# Fitting a nanobody to a Subtercola Mrr domain

The surface this nanobody covers runs from a helix, across a loop, to neighbouring strands. It belongs to a type IV restriction endonuclease Mrr domain-containing protein from Subtercola. All structures and binding outcomes here are computed predictions, not measurements.

Target sequence: MTVPDPDLTLELLAALSTHLGLELSGRSVTMADGVRLQIDGVDESGRLLVQCVASSGVVKSTQRNKAMADALKLVWLRSTLFVGARVALCISEPVGRFFTKPAWLAQAVADLHVEVYVVAAGGRVERL

Starting nanobody: QVQLQESGGGLVQPGGSLRLSCAASGFTFSGKHMYWVRQAPEKGLEWVSTISSDGSYAYYKDSVKGRFTVSRDNAKNTLYLQMNSLKPEDAAQYYCARLPWFSGGQLVFKYRGQGTQVTVSS

Here is the predicted structure of the unmutated complex.
């Protein structure tokens, strides 16, 4: 056990980085007007953007809302600052139920070309 | 070519303070989130703190919140950990690290330094 604390985002990012063989590092972006935003993971070329949604157990509407907000952020960034980039959600396994059929969110992210990766305990990664 | 070198460890009494430094080279330091992790003799590697690439966000393990402060100076390619109110359970080899990774089913970091020892004892 190398990360015993509840920050599961670190585990999600590590699992996805390893699975894809890409160095996904967090990145802060400052807009021309000084507004800052954070991207959980960006590959070195800026062609893959990742946002992570984690839960260690019981999943509540807050995780679903975060997933929706992250998807919006990713789509916006792909259309503005990272034109042509792939965008992905990296979610812990309990959060995956919001993306299980039938679910409007699953259809929406697919139609918007937001990739979804689910990380199980132990680091196994599955693309939905 | 990535190099990370920690310094500033030592022996302190409970309640004391230390400031760790990490000199970074061989990569674009200002473009990367950086991490402090630690390892005690009978434990695996433990995440302590994360700081965003521009220093605007910092995250901490619950047991160190309010006592530890991570910071960075991107002009000097240096990462810092201010450790106050040290407890015996904080004694460990401390590493600065980059890039969360998985190996053998465990969270590790692809790059880390040699570490610096923090000892807390009466």
């Amino acid at each position: 056990m190398t990360v015993p604390d509840p920050d599961l985002t670190l585990e999600l990012l590590a699992a996805l980085s390893t699975h894809l063989g890409l160095e996904l590092s967090g990145r802060s972006v400052t807009m021309a007007d000084g507004v800052r935003l954070q991207i959980d993971g960006v590959d070195e070329s800026g062609r893959l953007l990742v946002q992570c949604v984690a839960s260690s157990g019981v999943v509540k509407s807050t995780q679903r809302n975060k997933a929706m907000a992250d998807a919006l952020k990713l789509v916006w960034l792909r259309s503005t600052l990272f034109v042509g980039a792939r965008v992905a959600l990296c979610i812990s396994e309990p959060v995956g139920r919001f993306f299980t059929k039938p679910a409007w969110l699953a259809q929406a992210v697919a139609d918007l070309h937001v990739e979804v990766y689910v990380v199980a305990a132990g680091g196994r990664v599955e693309r939905l | 070519q990535v190099q990370l070198q920690e310094s500033g460890g030592g022996l302190v009494q409970p309640g004391g303070s230390l400031r760790l430094s990490c000199a970074a080279s061989g990569f674009t330091f200002s473009g990367k989130h950086m991490y402090w992790v630690r390892q005690a003799p009978e434990k695996g590697l433990e995440w302590v703190s994360t700081i965003s690439s521009d220093g605007s966000y910092a995250y901490y393990k619950d047991s160190v919140k309010g006592r530890f402060t991570v910071s960075r100076d991107n002009a000097k390619n240096t990462l810092y950990l201010q450790m106050n109110s040290l407890k015996p359970e904080d004694a460990a080899q401390y590493y600065c690290a980059r890039l969360p990774w998985f190996s053998g089913g465990q969270l590790v970091f692809k790059y880390r330094g040699q570490g610096t020892q923090v000892t807390v004892s009466s």

Numbering is sequential along each chain, not by an antibody scheme. Residues belong to the nanobody unless marked as the target's, and CDR1 to CDR3 are its binding loops. Each candidate is built on and compared with the working design, the best so far.

## Ser56→Asp/Phe102→Leu

Q: What is the predicted binding consequence of Ser56→Asp/Phe102→Leu?

A: Greatly enhanced binding. In CDR2, Asp56 trades a hydrogen bond to target Gln38 for a salt bridge with target Arg36. In CDR3, the smaller Leu102 gives up target Glu11 and Gly122 but keeps the helix's Ala14, Ala15 and Thr18. Charge pairing, a neater fit or both may help. Both edits carry forward.

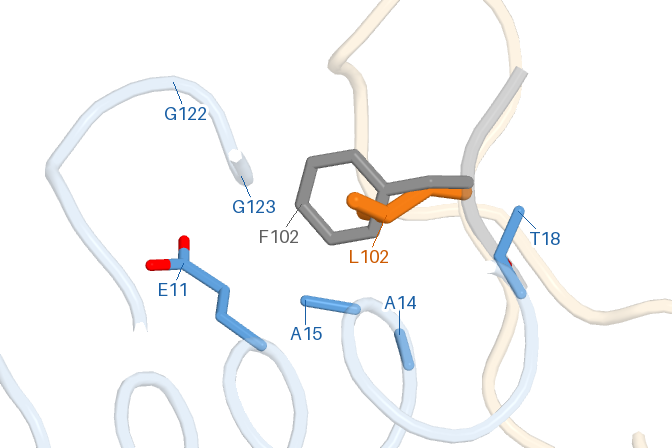
Phe102→Leu, old side chain gray and new orange, with target residues including Ala14, Ala15 and Thr18 in blue. Dashes in these pictures mark polar contacts in a single prediction; the text goes by what most predictions agree on, which may be fewer bonds.

## Gly31→Lys

Q: Is Gly31→Lys predicted to be better, worse or a tie?

A: Better. Glycine in CDR1 hardly reaches the target, whereas lysine lies against target Arg27. The added packing presumably outweighs the cost of bringing like charges together. Lys31 joins the working design.

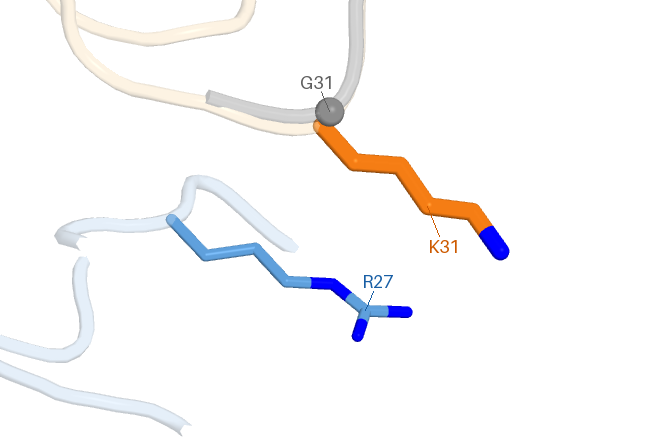
Gly31→Lys beside target Arg27.

## Lys31→Glu/Leu102→Phe

Q: Does Lys31→Glu/Leu102→Phe leave predicted affinity intact?

A: No, it drops sharply. Despite its complementary charge, Glu31 only grazes target Arg27. Phe102 regains target Glu11, a reminder that touching more residues need not mean fitting better. Either edit could be responsible, and neither is kept.

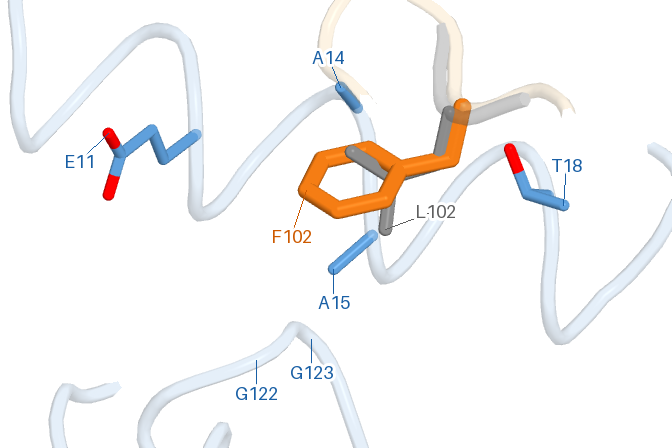
Leu102→Phe beside target Glu11, Ala14, Ala15 and Thr18.

## Tyr59→Phe/Leu107→Asn

Q: Would skipping Tyr59→Phe/Leu107→Asn mean missing a better binder?

A: No, predicted binding declines steeply, with no reliable pose. Tyr59 has no steady contact in the working design, while Leu107 rests on target Leu10. Making that hydrophobic contact polar is the likelier problem.

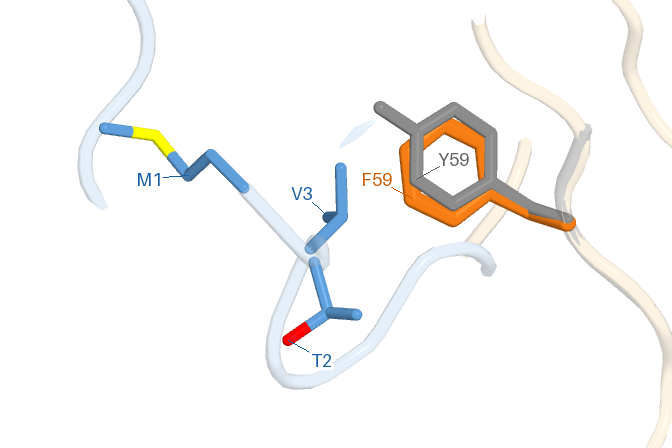
Tyr59→Phe laid onto the earlier pose, near target Met1, Thr2 and Val3.

## Leu99→Arg/Leu102→Tyr

Q: How does Leu99→Arg/Leu102→Tyr affect modelled binding?

A: It is greatly reduced, and the nanobody's placement becomes uncertain. Leu99 normally meets target Glu23 and Leu24, and Leu102 meets the target helix. Either larger, more polar replacement may fit poorly.

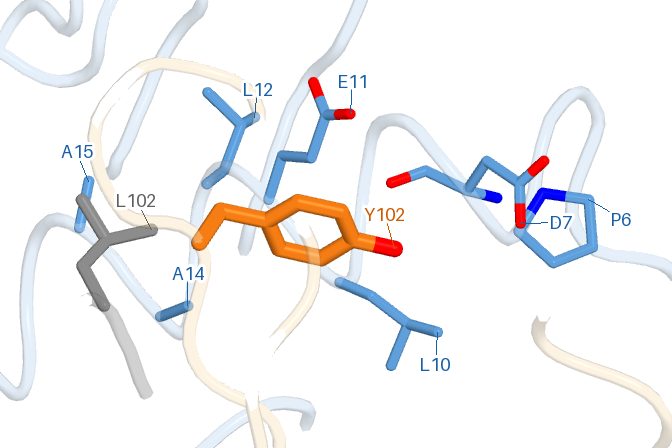
Leu102→Tyr laid onto the earlier pose, near target Leu10, Glu11 and Ala14.

## Tyr59→Trp/Leu99→Phe

Q: Better, worse or tie: what is the prediction for Tyr59→Trp/Leu99→Phe?

A: Worse. Trp59 reaches target Pro6, and Phe99 exchanges target Leu24 for Leu22. Meanwhile Lys32, Trp101 and Lys110 lose packing along the target loop, suggesting that added bulk disturbs the fit there.

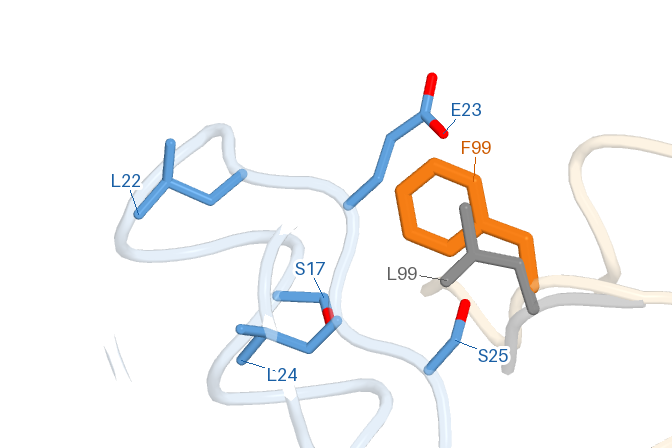
Leu99→Phe beside target Leu22, Glu23 and Leu24.

## His33→Leu/Ser53→Glu

Q: Is computed affinity preserved with His33→Leu/Ser53→Glu?

A: No, it falls a long way. Leu33 loses histidine's hydrogen bonds to the backbone of target Gly26 and Arg27. Glu53 still bonds to target Ser28, but no longer through its own backbone, and Asp54 also loses a bond there. The thinner network may explain the fall.

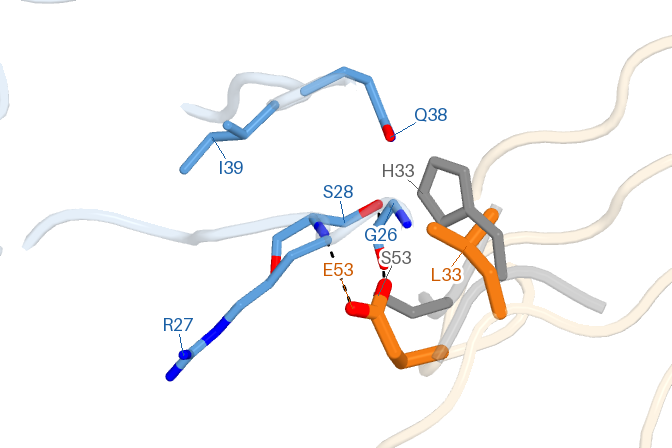
His33→Leu/Ser53→Glu beside target Gly26, Arg27 and Ser28.

## Tyr59→Ile/Leu99→Phe

Q: If Tyr59→Ile/Leu99→Phe leaves the panel, is a better binder lost?

A: No, expected binding declines. Ile59 only brushes target Pro6, while Phe99 keeps target Glu23 but loses Leu24. Both Phe99 candidates fare worse, which casts suspicion on the ring without isolating it.

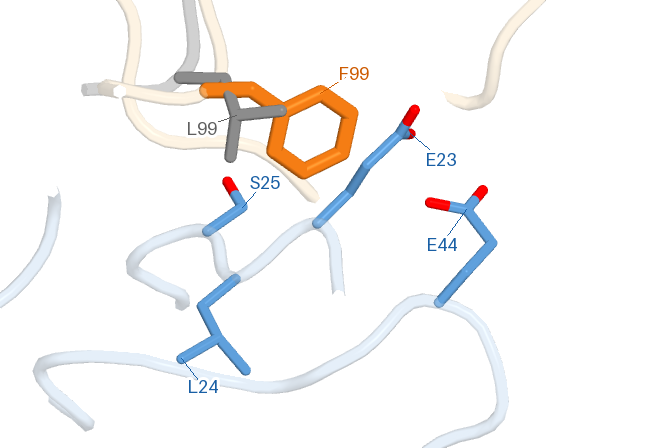
Leu99→Phe beside target Glu23, Leu24 and Ser25.

## Asp56→Asn/Tyr111→Trp

Q: What does Asp56→Asn/Tyr111→Trp do to predicted binding?

A: It reduces it. Neutral Asn56 loses the salt bridge to target Arg36, and Asp54's bridge goes too. Trp111 lacks the hydroxyl that tyrosine offers target Glu23 and scarcely contacts it. Either polar site could account for the decline.

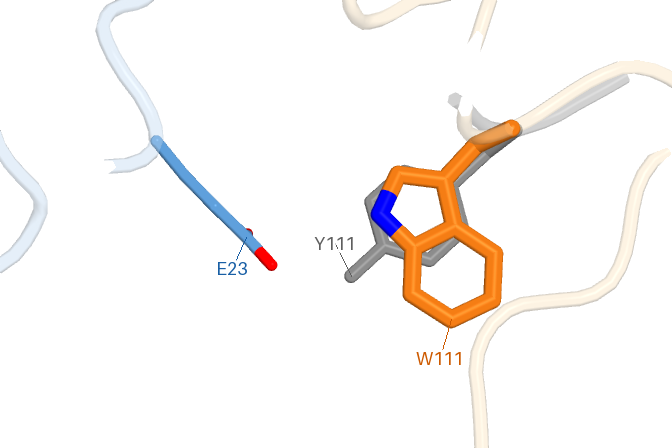
Tyr111→Trp beside target Glu23.

## His33→Phe/Ser52→Arg

Q: Does His33→Phe/Ser52→Arg come out better, worse or tied?

A: Far worse in the prediction, with no dependable pose. Phenylalanine cannot make histidine's side-chain hydrogen bonds, and arginine may crowd the spot where Ser52 skims target Ser28 and Gln38. The cause stays unresolved.

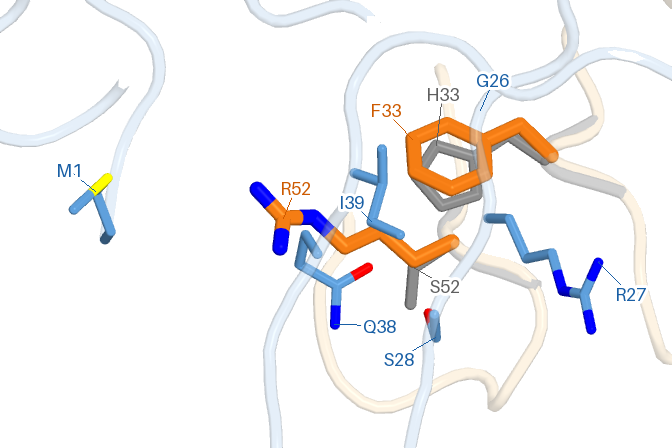
His33→Phe/Ser52→Arg laid onto the earlier pose, near target Gly26, Ser28 and Gln38.

## Ser53→Tyr/Phe109→Leu

Q: Does Ser53→Tyr/Phe109→Leu leave modelled affinity unchanged?

A: No, it drops heavily, and no convincing complex forms. Small Ser53 hydrogen-bonds to target Ser28 in the working design, whereas Phe109 only grazes target Leu10. Tyrosine's bulk is therefore the more plausible cause.

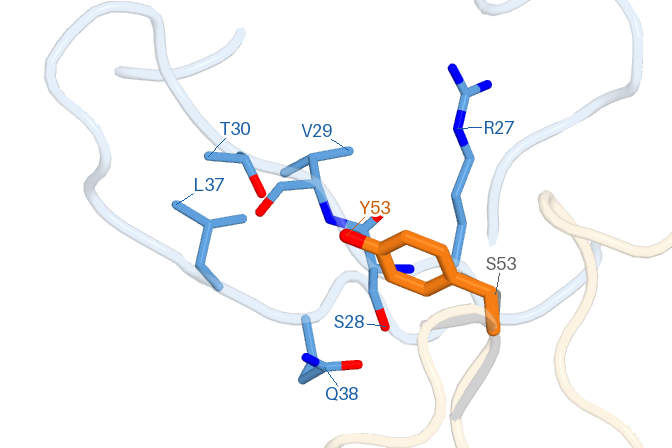
Ser53→Tyr laid onto the earlier pose, near target Arg27, Ser28 and Gln38.

## Tyr35→Gly

Q: Would passing over Tyr35→Gly mean overlooking a better binder?

A: No, predicted binding is far weaker and the pose uncertain. This lone edit removes the CDR1 ring that rests on target Leu10. The ring probably supplies hydrophobic packing and may also support the nanobody's own loops.

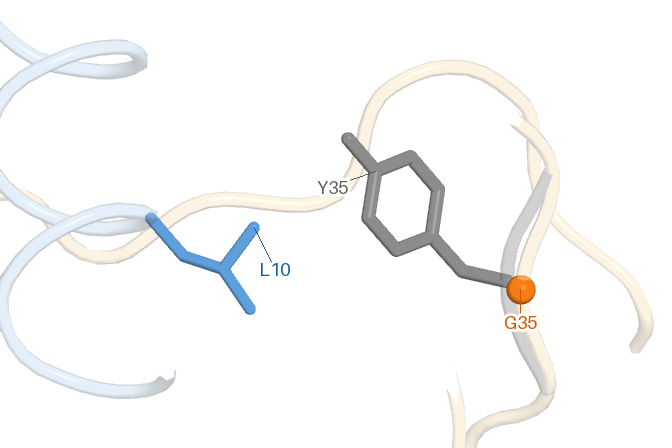
Tyr35→Gly laid onto the earlier pose, near target Leu10.

## Lys31→Asp/His33→Ala

Q: What binding consequence is expected from Lys31→Asp/His33→Ala?

A: Enhanced binding. Asp31 keeps the packing against target Arg27 without the like charge. Ala33 gives up histidine's side-chain bonds but retains the backbone-to-backbone bond with target Gly26. Less repulsion or less crowding may contribute. Both edits enter the working design.

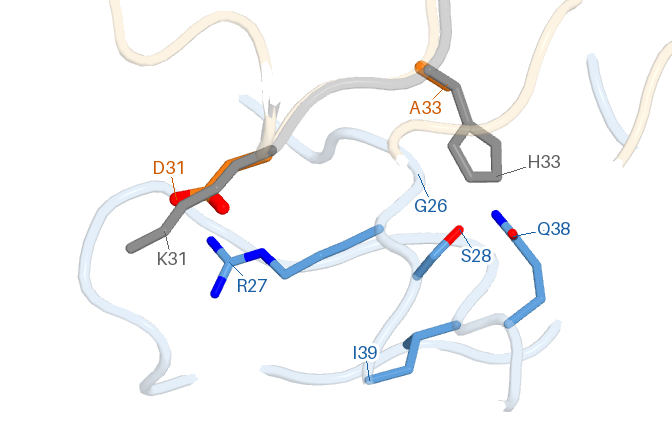
Lys31→Asp/His33→Ala beside target Gly26, Arg27 and Ser28.

## Ser52→Thr/Leu102→Val

Q: Which predicted tag fits Ser52→Thr/Leu102→Val: better, worse or tie?

A: Worse, by a wide margin. Thr52 gains packing against target Gln38, while the shorter Val102 loses target Ala15. Leucine's reach may matter, but these modest changes do not fully explain so large a drop.

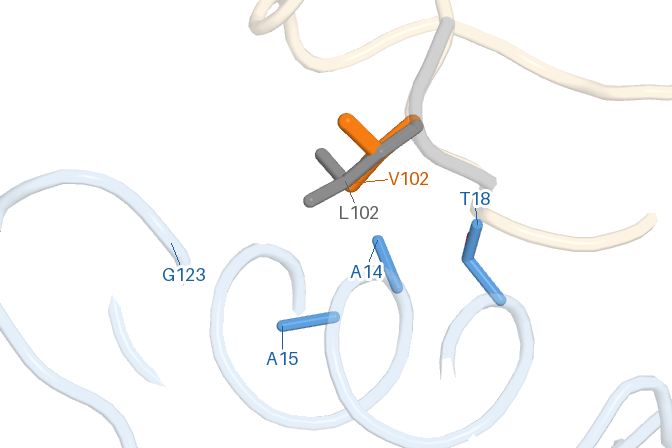
Leu102→Val beside target Ala14, Ala15 and Thr18.

## Ala33→Phe/Val108→Gly

Q: Does predicted affinity hold steady with Ala33→Phe/Val108→Gly?

A: No, it drops. Phe33 keeps the backbone bond to target Gly26 and adds packing against target Arg27, while position 108 has no steady contact before or after. The contacts do not explain the loss, though glycine might loosen CDR3.

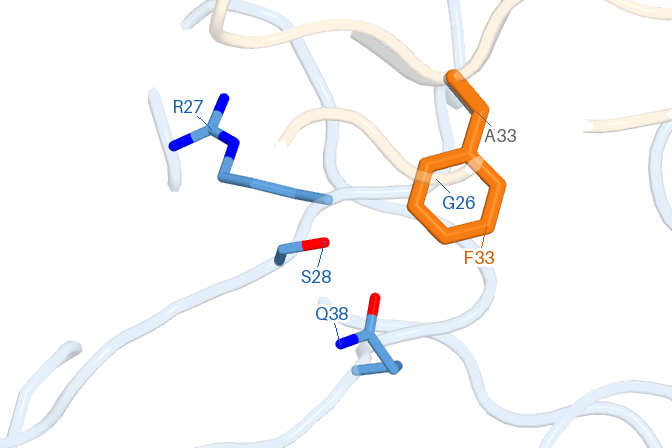
Ala33→Phe beside target Gly26 and Arg27.

## Pro100→Ala/Leu102→Tyr

Q: Would omitting Pro100→Ala/Leu102→Tyr cost the panel a better binder?

A: No, computed binding declines severely, without a trustworthy pose. Pro100 normally sits against target Leu10 and Ala14 and probably stiffens CDR3. Tyr102 again accompanies a large loss, although it is not tested alone.

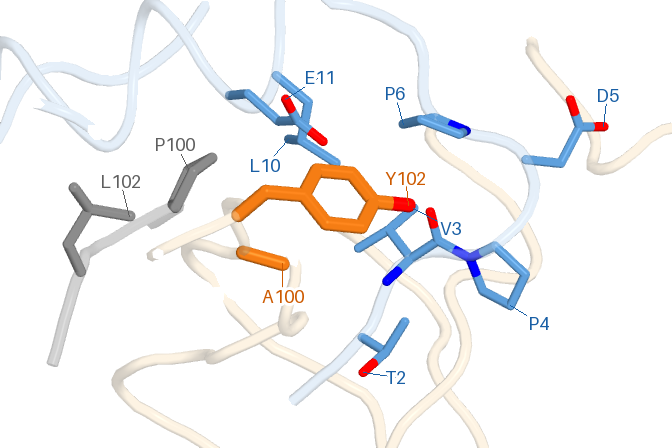
Pro100→Ala/Leu102→Tyr laid onto the earlier pose, near target Pro6, Leu10 and Glu11.

## Lys32→Asn/Leu107→Ile

Q: How does predicted binding respond to Lys32→Asn/Leu107→Ile?

A: It is much reduced. Asn32 hydrogen-bonds to target Ser25 but forfeits lysine's salt bridge with target Glu44. Position 107 moves from target Val3 and Leu10 to Glu11 and Ala14. The pose shifts and Arg98 loses its bridge to target Glu23, so the disruption appears to spread.

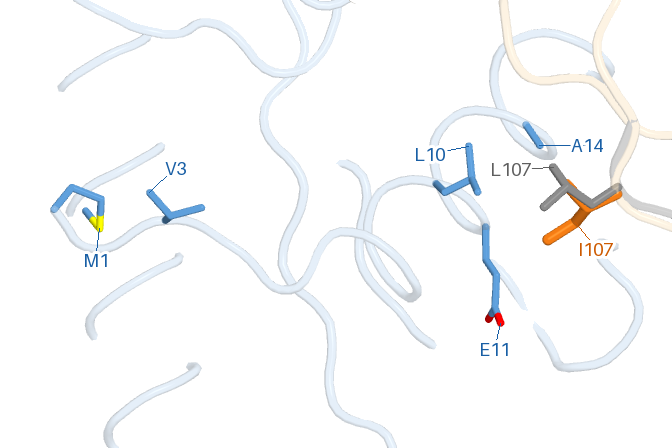
Leu107→Ile among target Val3, Leu10, Glu11 and Ala14.

## Asp56→Ser/Leu99→Gly

Q: Is Asp56→Ser/Leu99→Gly modelled as better, worse or a tie?

A: Roughly a tie. Ser56 loses the bridge to target Arg36, Gly99 sheds leucine's packing, and Lys110 and Tyr111 lose their bonds to target Glu23. The contacts do not explain why this is tolerated. The working design stays unchanged.

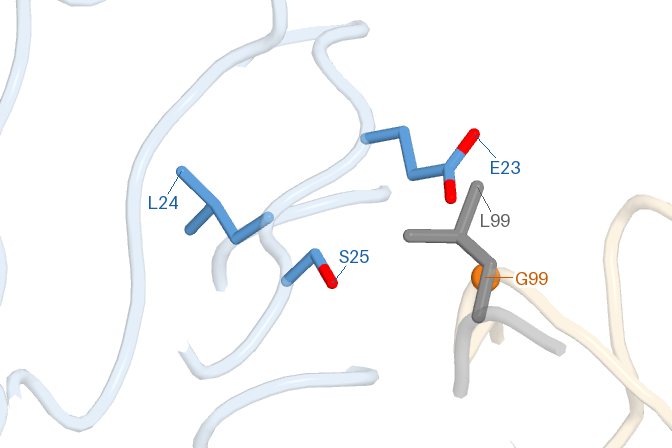
Leu99→Gly beside target Glu23, Leu24 and Ser25.

## Gly31→Asp/His33→Ala/Ser56→Asp/Phe102→Leu

These accumulated edits give the best design overall, predicted to bind far better than the start, with a confidently modelled interface.

Final sequence: QVQLQESGGGLVQPGGSLRLSCAASGFTFSDKAMYWVRQAPEKGLEWVSTISSDGDYAYYKDSVKGRFTVSRDNAKNTLYLQMNSLKPEDAAQYYCARLPWLSGGQLVFKYRGQGTQVTVSS

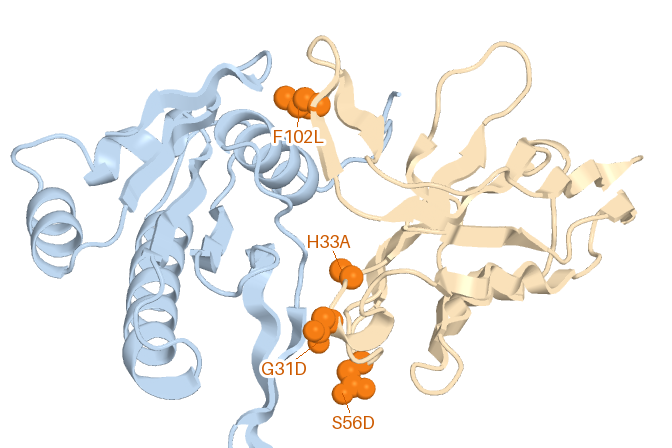
The final complex, target pale blue and nanobody pale orange, with side chains that differ from the start as orange spheres.

## What this target wants

Along the target helix, the predictions favor hydrophobic cover. Tyr35, Trp47, Pro100, Leu107 and Phe109 surround target Leu10, Trp101 covers the helix end, and leucine looks the best of the side chains tried at 102.

Along the target loop and strands, they favor small residues that preserve hydrogen bonds: Ala33 against target Gly26, and Ser53 against target Ser28. Complementary charges surround these. Asp31 sits by target Arg27, Asp54 and Asp56 pair with target Arg36, and Lys32, Arg98 and Lys110 meet the target's Glu23 and Glu44, helped by Tyr111. The tie suggests that Asp56 and Leu99 are not indispensable.

The clearest thing to avoid is stripping away Tyr35's side chain. Paired edits also argue, less directly, against bulk at 33, 52, 53 and 99, aromatic rings or valine at 102, and replacing Lys32, Pro100 or Leu107.